The target is a PqqD family protein from Runella.

Target sequence: MDISPTQKFKLSSNQVSSSLDNETIILNHDAGVYYGLDEVGTLVWEQLQQNPATVEELTKVIVEEFDIDESTCENDIKALLKELMDEKLVEPVY

Starting minibinder: SNMLIKFGNDPDSLERFERVVKRNENISIEVAEGLIEVLKKRKERLKKIVEIAIKELGLDKDFMEDFYKKRAKIIDRIIKELEEKLAKQ

Structure prediction before any mutation:
């Protein structure tokens, strides 16, 4: 599924998370599964905790904080969002 | 994606998660309690699967008991770490 640059995403309500030292633990209590996010994924997650965001908005935040090529970052964020949606941790806003 | 890791019940995944729990000194009470519940349920399910594998499927008893013990030992360590974090709050 291609992600439009203007599509907003938000955190699903069916999870709890805890962040420390630029990593995140996520628990999907109903599914009984748990996850980890690295430093970059944690910043993406924290942005989504504040408000729904587009791939473009998330990419801007990440490239300002990390010295990462913008095109590579955008592709990585799209891949992360697809994985998070597959796990029902993130959902599109319509 | 290298940014998201889904933790399974294999020993390597359990040991990776143990390290994540140990270095995360301020895990929220809600997450710690939820993790303890999930880990206990995973251990109980694993025990039942091992029992069925031995008794009903005829798989090697020594292999299946080692399979259980290897994973349960790590799960118990993670639960203990989480319980200790909760006791400090």
């Amino acid at each position: 599924m291609d992600i439009s640059p203007t599509q907003k995403f938000k955190l699903s309500s069916n999870q709890v998370s805890s962040s420390l030292d630029n990593e995140t633990i996520i628990l999907n209590h109903d599914a009984g599964v748990y996850y980890g996010l690295d430093e970059v994924g944690t910043l993406v997650w924290e942005q989504l905790q504040q408000n729904p965001a587009t791939v473009e908005e998330l990419t801007k935040v990440i490239v300002e904080e990390f010295d990462i090529d913008e095109s590579t970052c955008e592709n990585d964020i799209k891949a992360l969002l697809k994985e998070l949606m597959d796990e029902k941790l993130v959902e599109p806003v319509y | 994606s290298n940014m998201l890791i889904k933790f399974g019940n294999d020993p390597d995944s359990l040991e990776r998660f143990e390290r994540v729990v140990k270095r995360n000194e301020n895990i929220s009470i809600e997450v710690a309690e939820g993790l303890i519940e999930v880990l206990k349920k995973r251990k109980e399910r694993l025990k039942k699967i091992v029992e069925i594998a031995i008794k009903e499927l005829g798989l090697d008893k020594d292999f299946m008991e080692d399979f259980y013990k290897k994973r349960a030992k790590i799960i118990d360590r993670i639960i203990k770490e989480l319980e200790e974090k909760l006791a400090k709050q």

All structures and binding outcomes here are computed predictions, not measurements.

## F7Y

Q: The binder's F7, in a loop, shares a backbone hydrogen bond with the target's Y34 and packs against its Y34, Y35 and G36. Does F7Y improve predicted binding over the starting design?

A: Yes, predicted binding improves. Tyrosine keeps the backbone bond and the packing on Y34 and Y35, though not on G36. Its hydroxyl finds no new partner, so the contacts leave the gain unexplained. This variant becomes the parent, the best design so far, on which the next replacement is made.

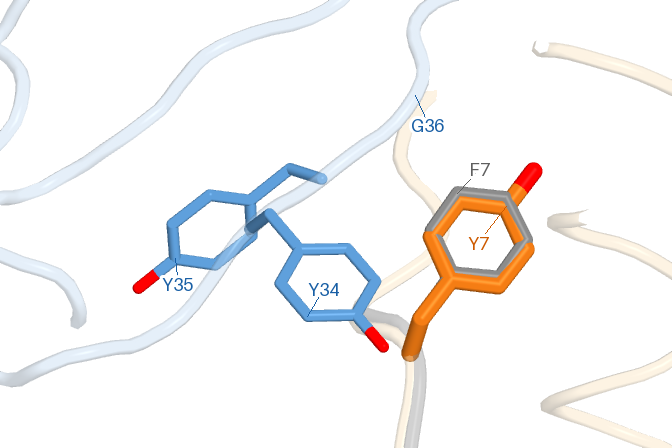
F7Y beside the target's Y34, Y35 and G36, with the old side chain gray, the new one orange and target residues blue. Here and below, any dashes link polar atoms that lie close in one sampled model; the text goes by what most predictions agree on, which may be fewer bonds.

## V38G

Q: V38, on the binder's second helix, rests against the target's L27, G32 and Y34. Is the V38G variant expected to hold on as well as the parent?

A: No, it is predicted to hold on far less well, and no reliable complex emerges. Glycine probably leaves a gap where valine fitted, and may also loosen the helix.

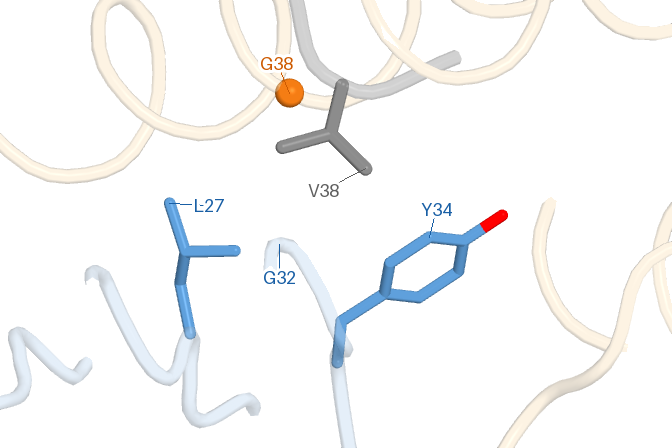
V38G with the target's L27, G32 and Y34.

## N26D

Q: The binder's loop residue N26 only grazes the target's S18 and L20. What is the predicted effect of N26D on binding?

A: None. Aspartate brushes the same two residues, and so peripheral a position seems able to take a negative charge. The parent keeps N26.

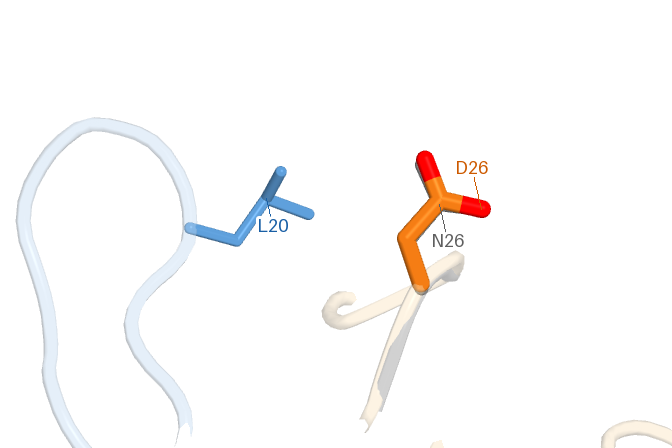
N26D near the target's L20.

## L35N

Q: L35, on the binder's second helix, leans on the target's Y34. Is the L35N variant predicted to bind worse than the parent?

A: Yes, far worse, with the binder's placement left uncertain. Asparagine is shorter and polar, likely a poor substitute for leucine's hydrocarbon against an aromatic ring.

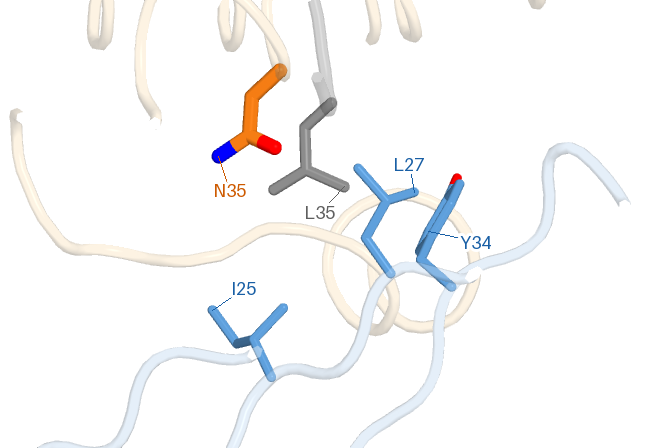
L35N laid onto the parent's pose, with the target's I25, L27 and Y34.

## L35Q

Q: L35Q puts a longer amide in place of the same binder leucine against the target's Y34. Is it estimated to strengthen, weaken or preserve binding?

A: It weakens binding greatly, by this estimate, and again there is no trustworthy pose. Extra reach does not help, which suggests that this spot needs a nonpolar side chain.

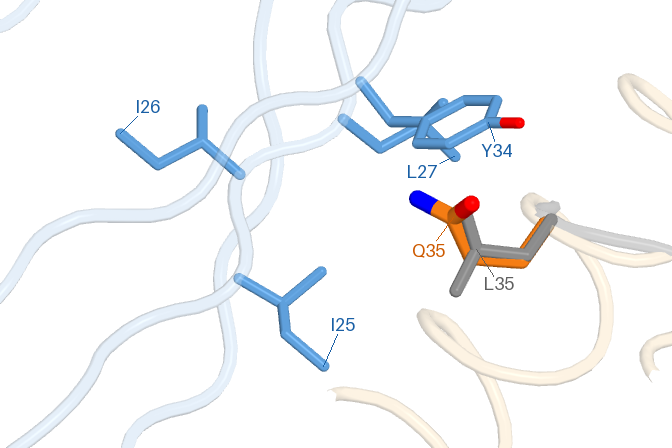
L35Q laid onto the parent's pose, with the target's I25, I26, L27 and Y34.

## I27H

Q: The binder's I27 sits in the loop between its first two helices and packs against the target's I25. Does I27H improve modelled binding?

A: No, modelled binding declines. Histidine only skims the target's S18 and I25. A flat, polar ring probably cannot reproduce the close fit between two isoleucines.

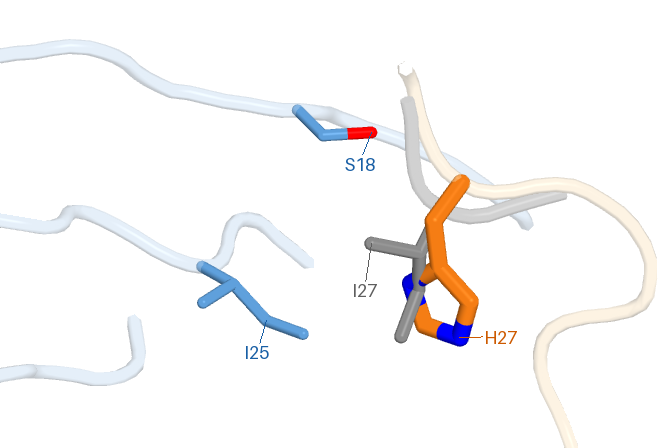
I27H with the target's S18 and I25.

## N24K

Q: In the same binder loop, N24 touches the target's L20 and I25 and hydrogen-bonds to its E23. Is the N24K variant predicted to hold on as well as the parent?

A: Yes, about as well. Lysine hydrogen-bonds to the backbone of L20 and E23 and still touches I25, while the binder's I27 loses its contact with I25. Gains and losses may cancel. The parent is unchanged.

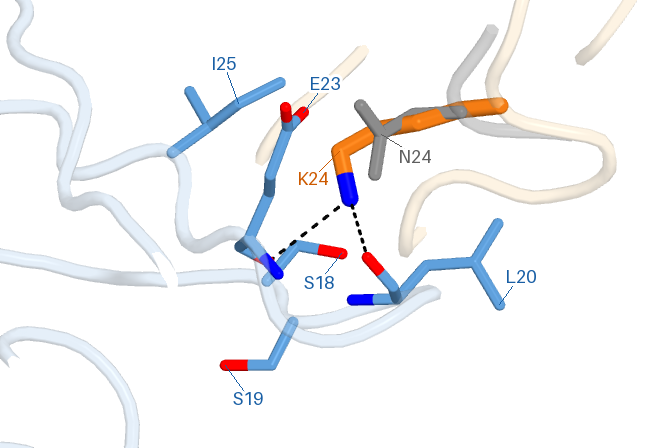
N24K with the target's S18, S19, L20, E23 and I25.

## F17M

Q: F17, on the binder's first helix, lies against both I25 and Y34 of the target. In brief, what is the predicted consequence of F17M?

A: A steep decline, with no dependable pose. Methionine is hydrophobic but slender and flexible, and probably cannot stand in for a broad, rigid ring spanning two target residues.

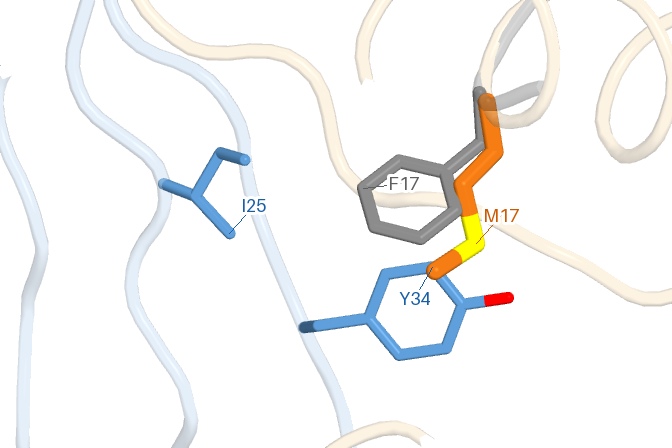
F17M with the target's I25 and Y34.

## G34D

Q: The binder's G34, in its second helix, makes only glancing contact with the target's L27 and H29. Is the G34D variant expected to bind worse than the parent?

A: Yes, far worse in the prediction. Aspartate packs against L27 and hydrogen-bonds to H29, while the binder's N24 loses its bond to the target's E23. New contacts need not be favorable: this one presses a charge against a leucine, where glycine probably lets the helix sit close.

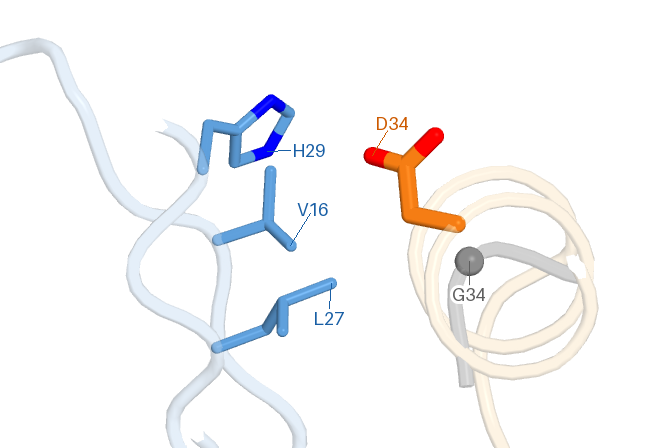
G34D with the target's V16, L27 and H29.

## E30F

Q: E30, early in the binder's second helix, rests on the target's V16. Is E30F estimated to strengthen, weaken or preserve binding?

A: It weakens binding, by this estimate. Phenylalanine might seem a natural partner for valine, but it makes no consistent contact with the target. The binder also loses N24's bond to the target's E23 and I27's packing on its I25, hinting that the neighboring loop shifts.

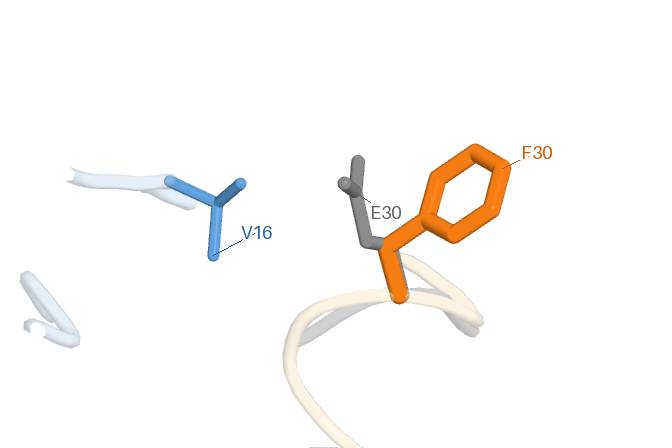
E30F near the target's V16.

## L35V

Q: L35V swaps the binder leucine that packs on the target's Y34 for a smaller hydrophobic residue. Does predicted binding improve?

A: No, it declines, though less than predicted for the two amides. Valine falls short of Y34 and just brushes the target's L27, and the binder's R42 loses a hydrogen bond to Y34. Together, the three replacements suggest that both leucine's nonpolar character and its reach matter.

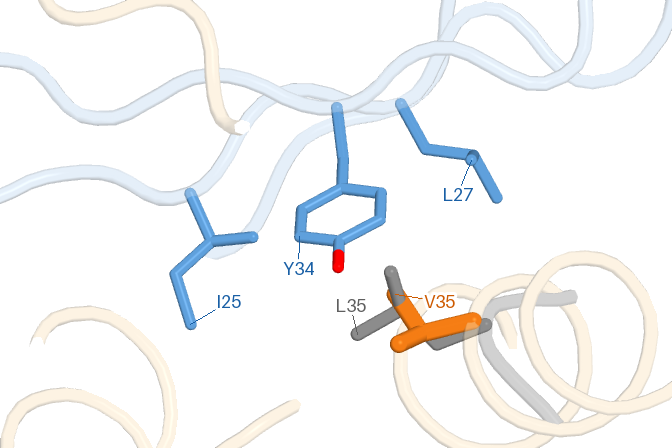
L35V with the target's I25, L27 and Y34.

## L4T

Q: L4, on the binder's strand, nestles among the target's Y35, L37, E83 and L84. Is the L4T variant expected to keep the parent's hold?

A: No, its predicted hold is much weaker, and its position on the target is uncertain. Threonine suits strands, but is probably too small and polar to fill this largely hydrophobic niche.

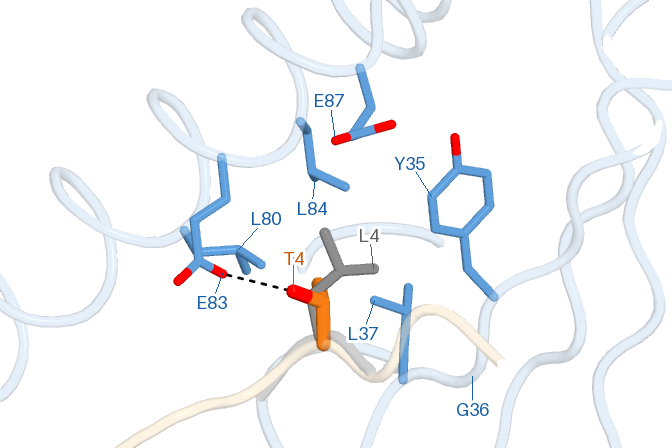
L4T with the target's Y35, G36, L37, L80, E83, L84 and E87.

## F17L

Q: F17L replaces the binder's ring between the target's I25 and Y34 with a branched aliphatic side chain. In brief, what is the predicted consequence?

A: A large decline. Leucine reaches Y34 but not I25. The binder's Y7 gains contact with the target's G36, but its K6, N24 and I27 lose contacts with the target's E87, E23 and I25, respectively. As with methionine, hydrophobicity alone appears insufficient.

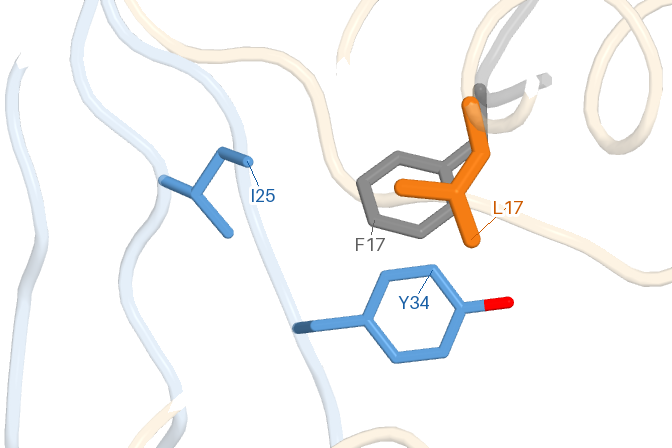
F17L with the target's I25 and Y34.

## Y7K

Q: The binder's Y7 makes a backbone hydrogen bond with the target's Y34 and packs against its Y34 and Y35. Is the Y7K variant predicted to bind worse than the parent?

A: Yes, much worse, and no convincing complex forms. Lysine could in principle make the same backbone bond, so the likely problem is trading an aromatic ring for a flexible, charged chain.

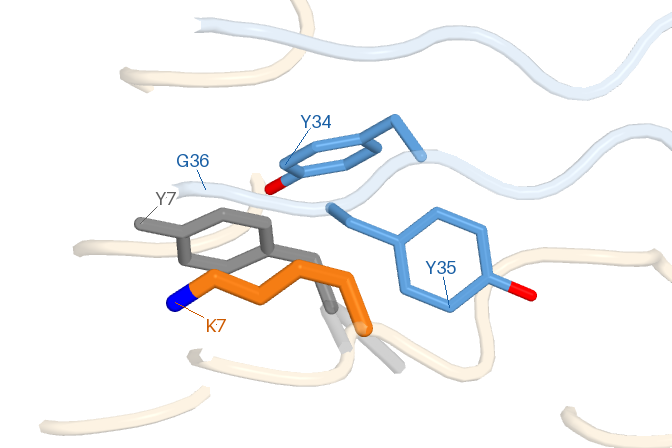
Y7K with the target's Y34, Y35 and G36.

## I5Y

Q: I5, on the binder's strand, pairs with the target's G36 through a backbone hydrogen bond. Is I5Y estimated to strengthen, weaken or preserve binding?

A: It strengthens binding, by this estimate. The backbone bond remains, tyrosine adds no target contact, and the binder's R42 loses a hydrogen bond to the target's Y34, so the contacts do not account for the gain. The new parent carries F7Y and I5Y.

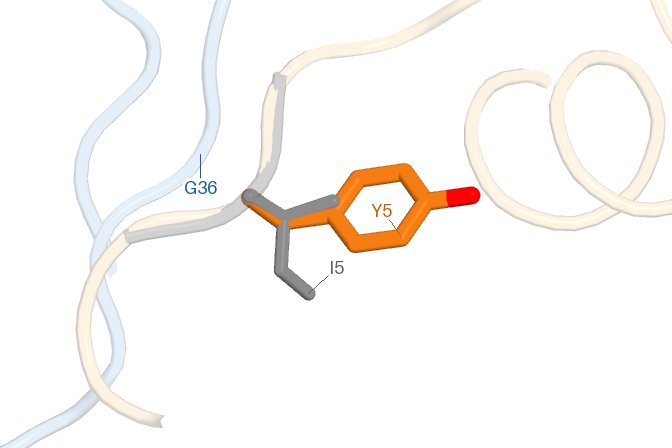
I5Y beside the target's G36.

## F17Q

Q: F17Q puts a polar amide where the binder's phenylalanine meets the target's I25 and Y34. Does modelled binding improve on the parent?

A: No, it falls sharply in the model. Glutamine touches Y34 and hydrogen-bonds to it, but misses I25, and the binder's K6, N24 and I27 lose the same contacts as with F17L. All three replacements point to a need for the ring's size and shape, which a hydrogen bond does not make up for.

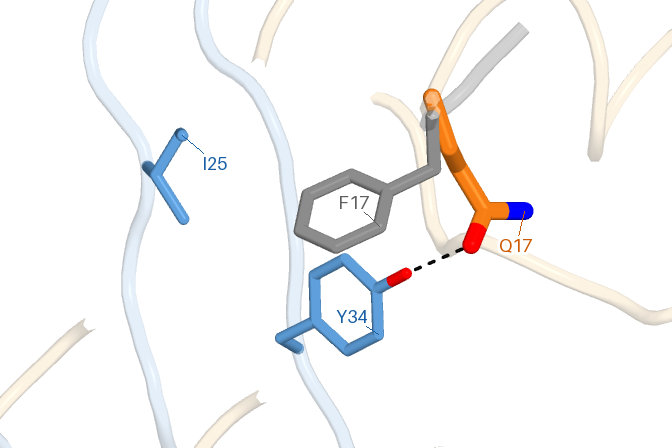
F17Q with the target's I25 and Y34.

## L59E

Q: The binder's L59 lies in a loop and has no lasting contact with the target. Is the L59E variant predicted to hold on as well as the parent?

A: Yes, and even better in the prediction. Glutamate also stays clear of the target, although the binder's V38 gains packing against the target's L27. Any benefit is presumably indirect, and its cause is unclear. L59E joins F7Y and I5Y in the parent.

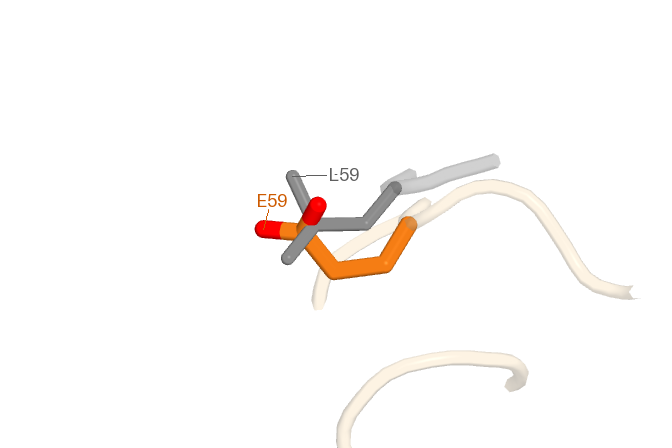
L59E, with no target residue close enough to be drawn.

## V38H

Q: In this parent, the binder's V38 fits against the target's L27, H29, G32 and Y34. In brief, what is the predicted consequence of V38H?

A: A severe decline, with no credible pose. Histidine is larger and more polar than valine. Since glycine also fares badly, the site probably calls for a compact hydrophobic side chain. The parent keeps V38.

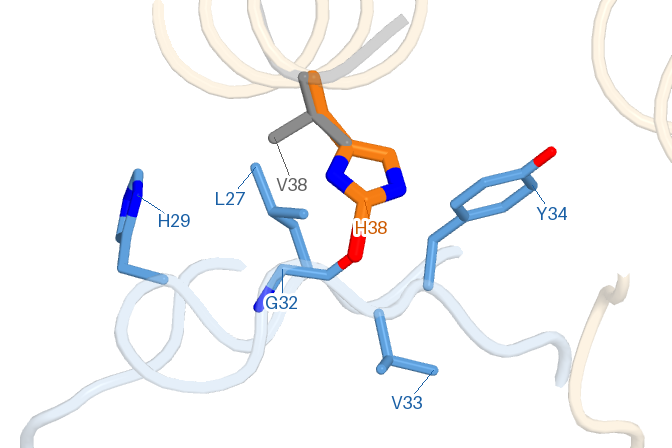
V38H with the target's L27, H29, G32, V33 and Y34.

## What this target wants

The best design combines I5Y, F7Y and L59E. It is predicted to bind far better than the starting design, with a confidently modelled interface.

Final sequence: SNMLYKYGNDPDSLERFERVVKRNENISIEVAEGLIEVLKKRKERLKKIVEIAIKELGEDKDFMEDFYKKRAKIIDRIIKELEEKLAKQ

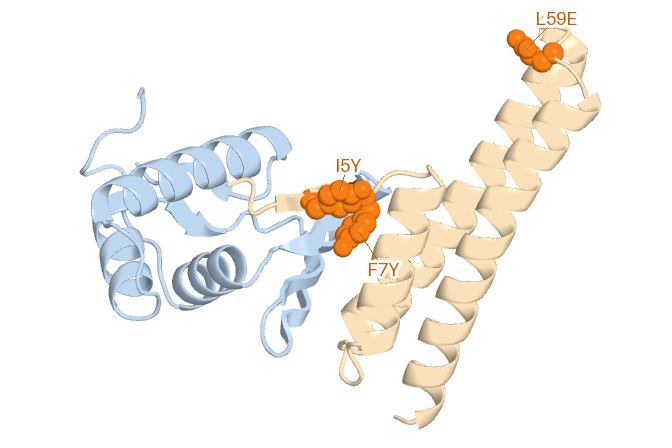
The final complex, with the target pale blue, the binder pale orange and the side chains that differ from the start as orange spheres.

The predictions favor a binder that surrounds the target's Y34 and nearby I25 and L27 with well-fitted nonpolar side chains. On the binder, that means phenylalanine at 17, leucine at 35, valine at 38 and isoleucine at 27, with glycine preferred to aspartate at 34 and glutamate to phenylalanine at 30.

They also favor backbone pairing of binder positions 3, 5 and 7 with the target's D38, G36 and Y34. Along this stretch, the binder does best with leucine at 4, filling the niche by the target's L37 and L84, and tyrosine at 5 and 7. The binder's M3 packing and the salt bridges from its K6 and R23 to the target's E87 and E23 appear in the final model, but are untested.

There is some latitude at binder positions 24 and 26, and glutamate is favored at 59, away from the interface. The predictions argue against shrinking the hydrophobic anchors, making them polar or charged, or giving up the rings at 7 and 17. At positions 17 and 34, even a new hydrogen bond does not appear to compensate for a poorer fit.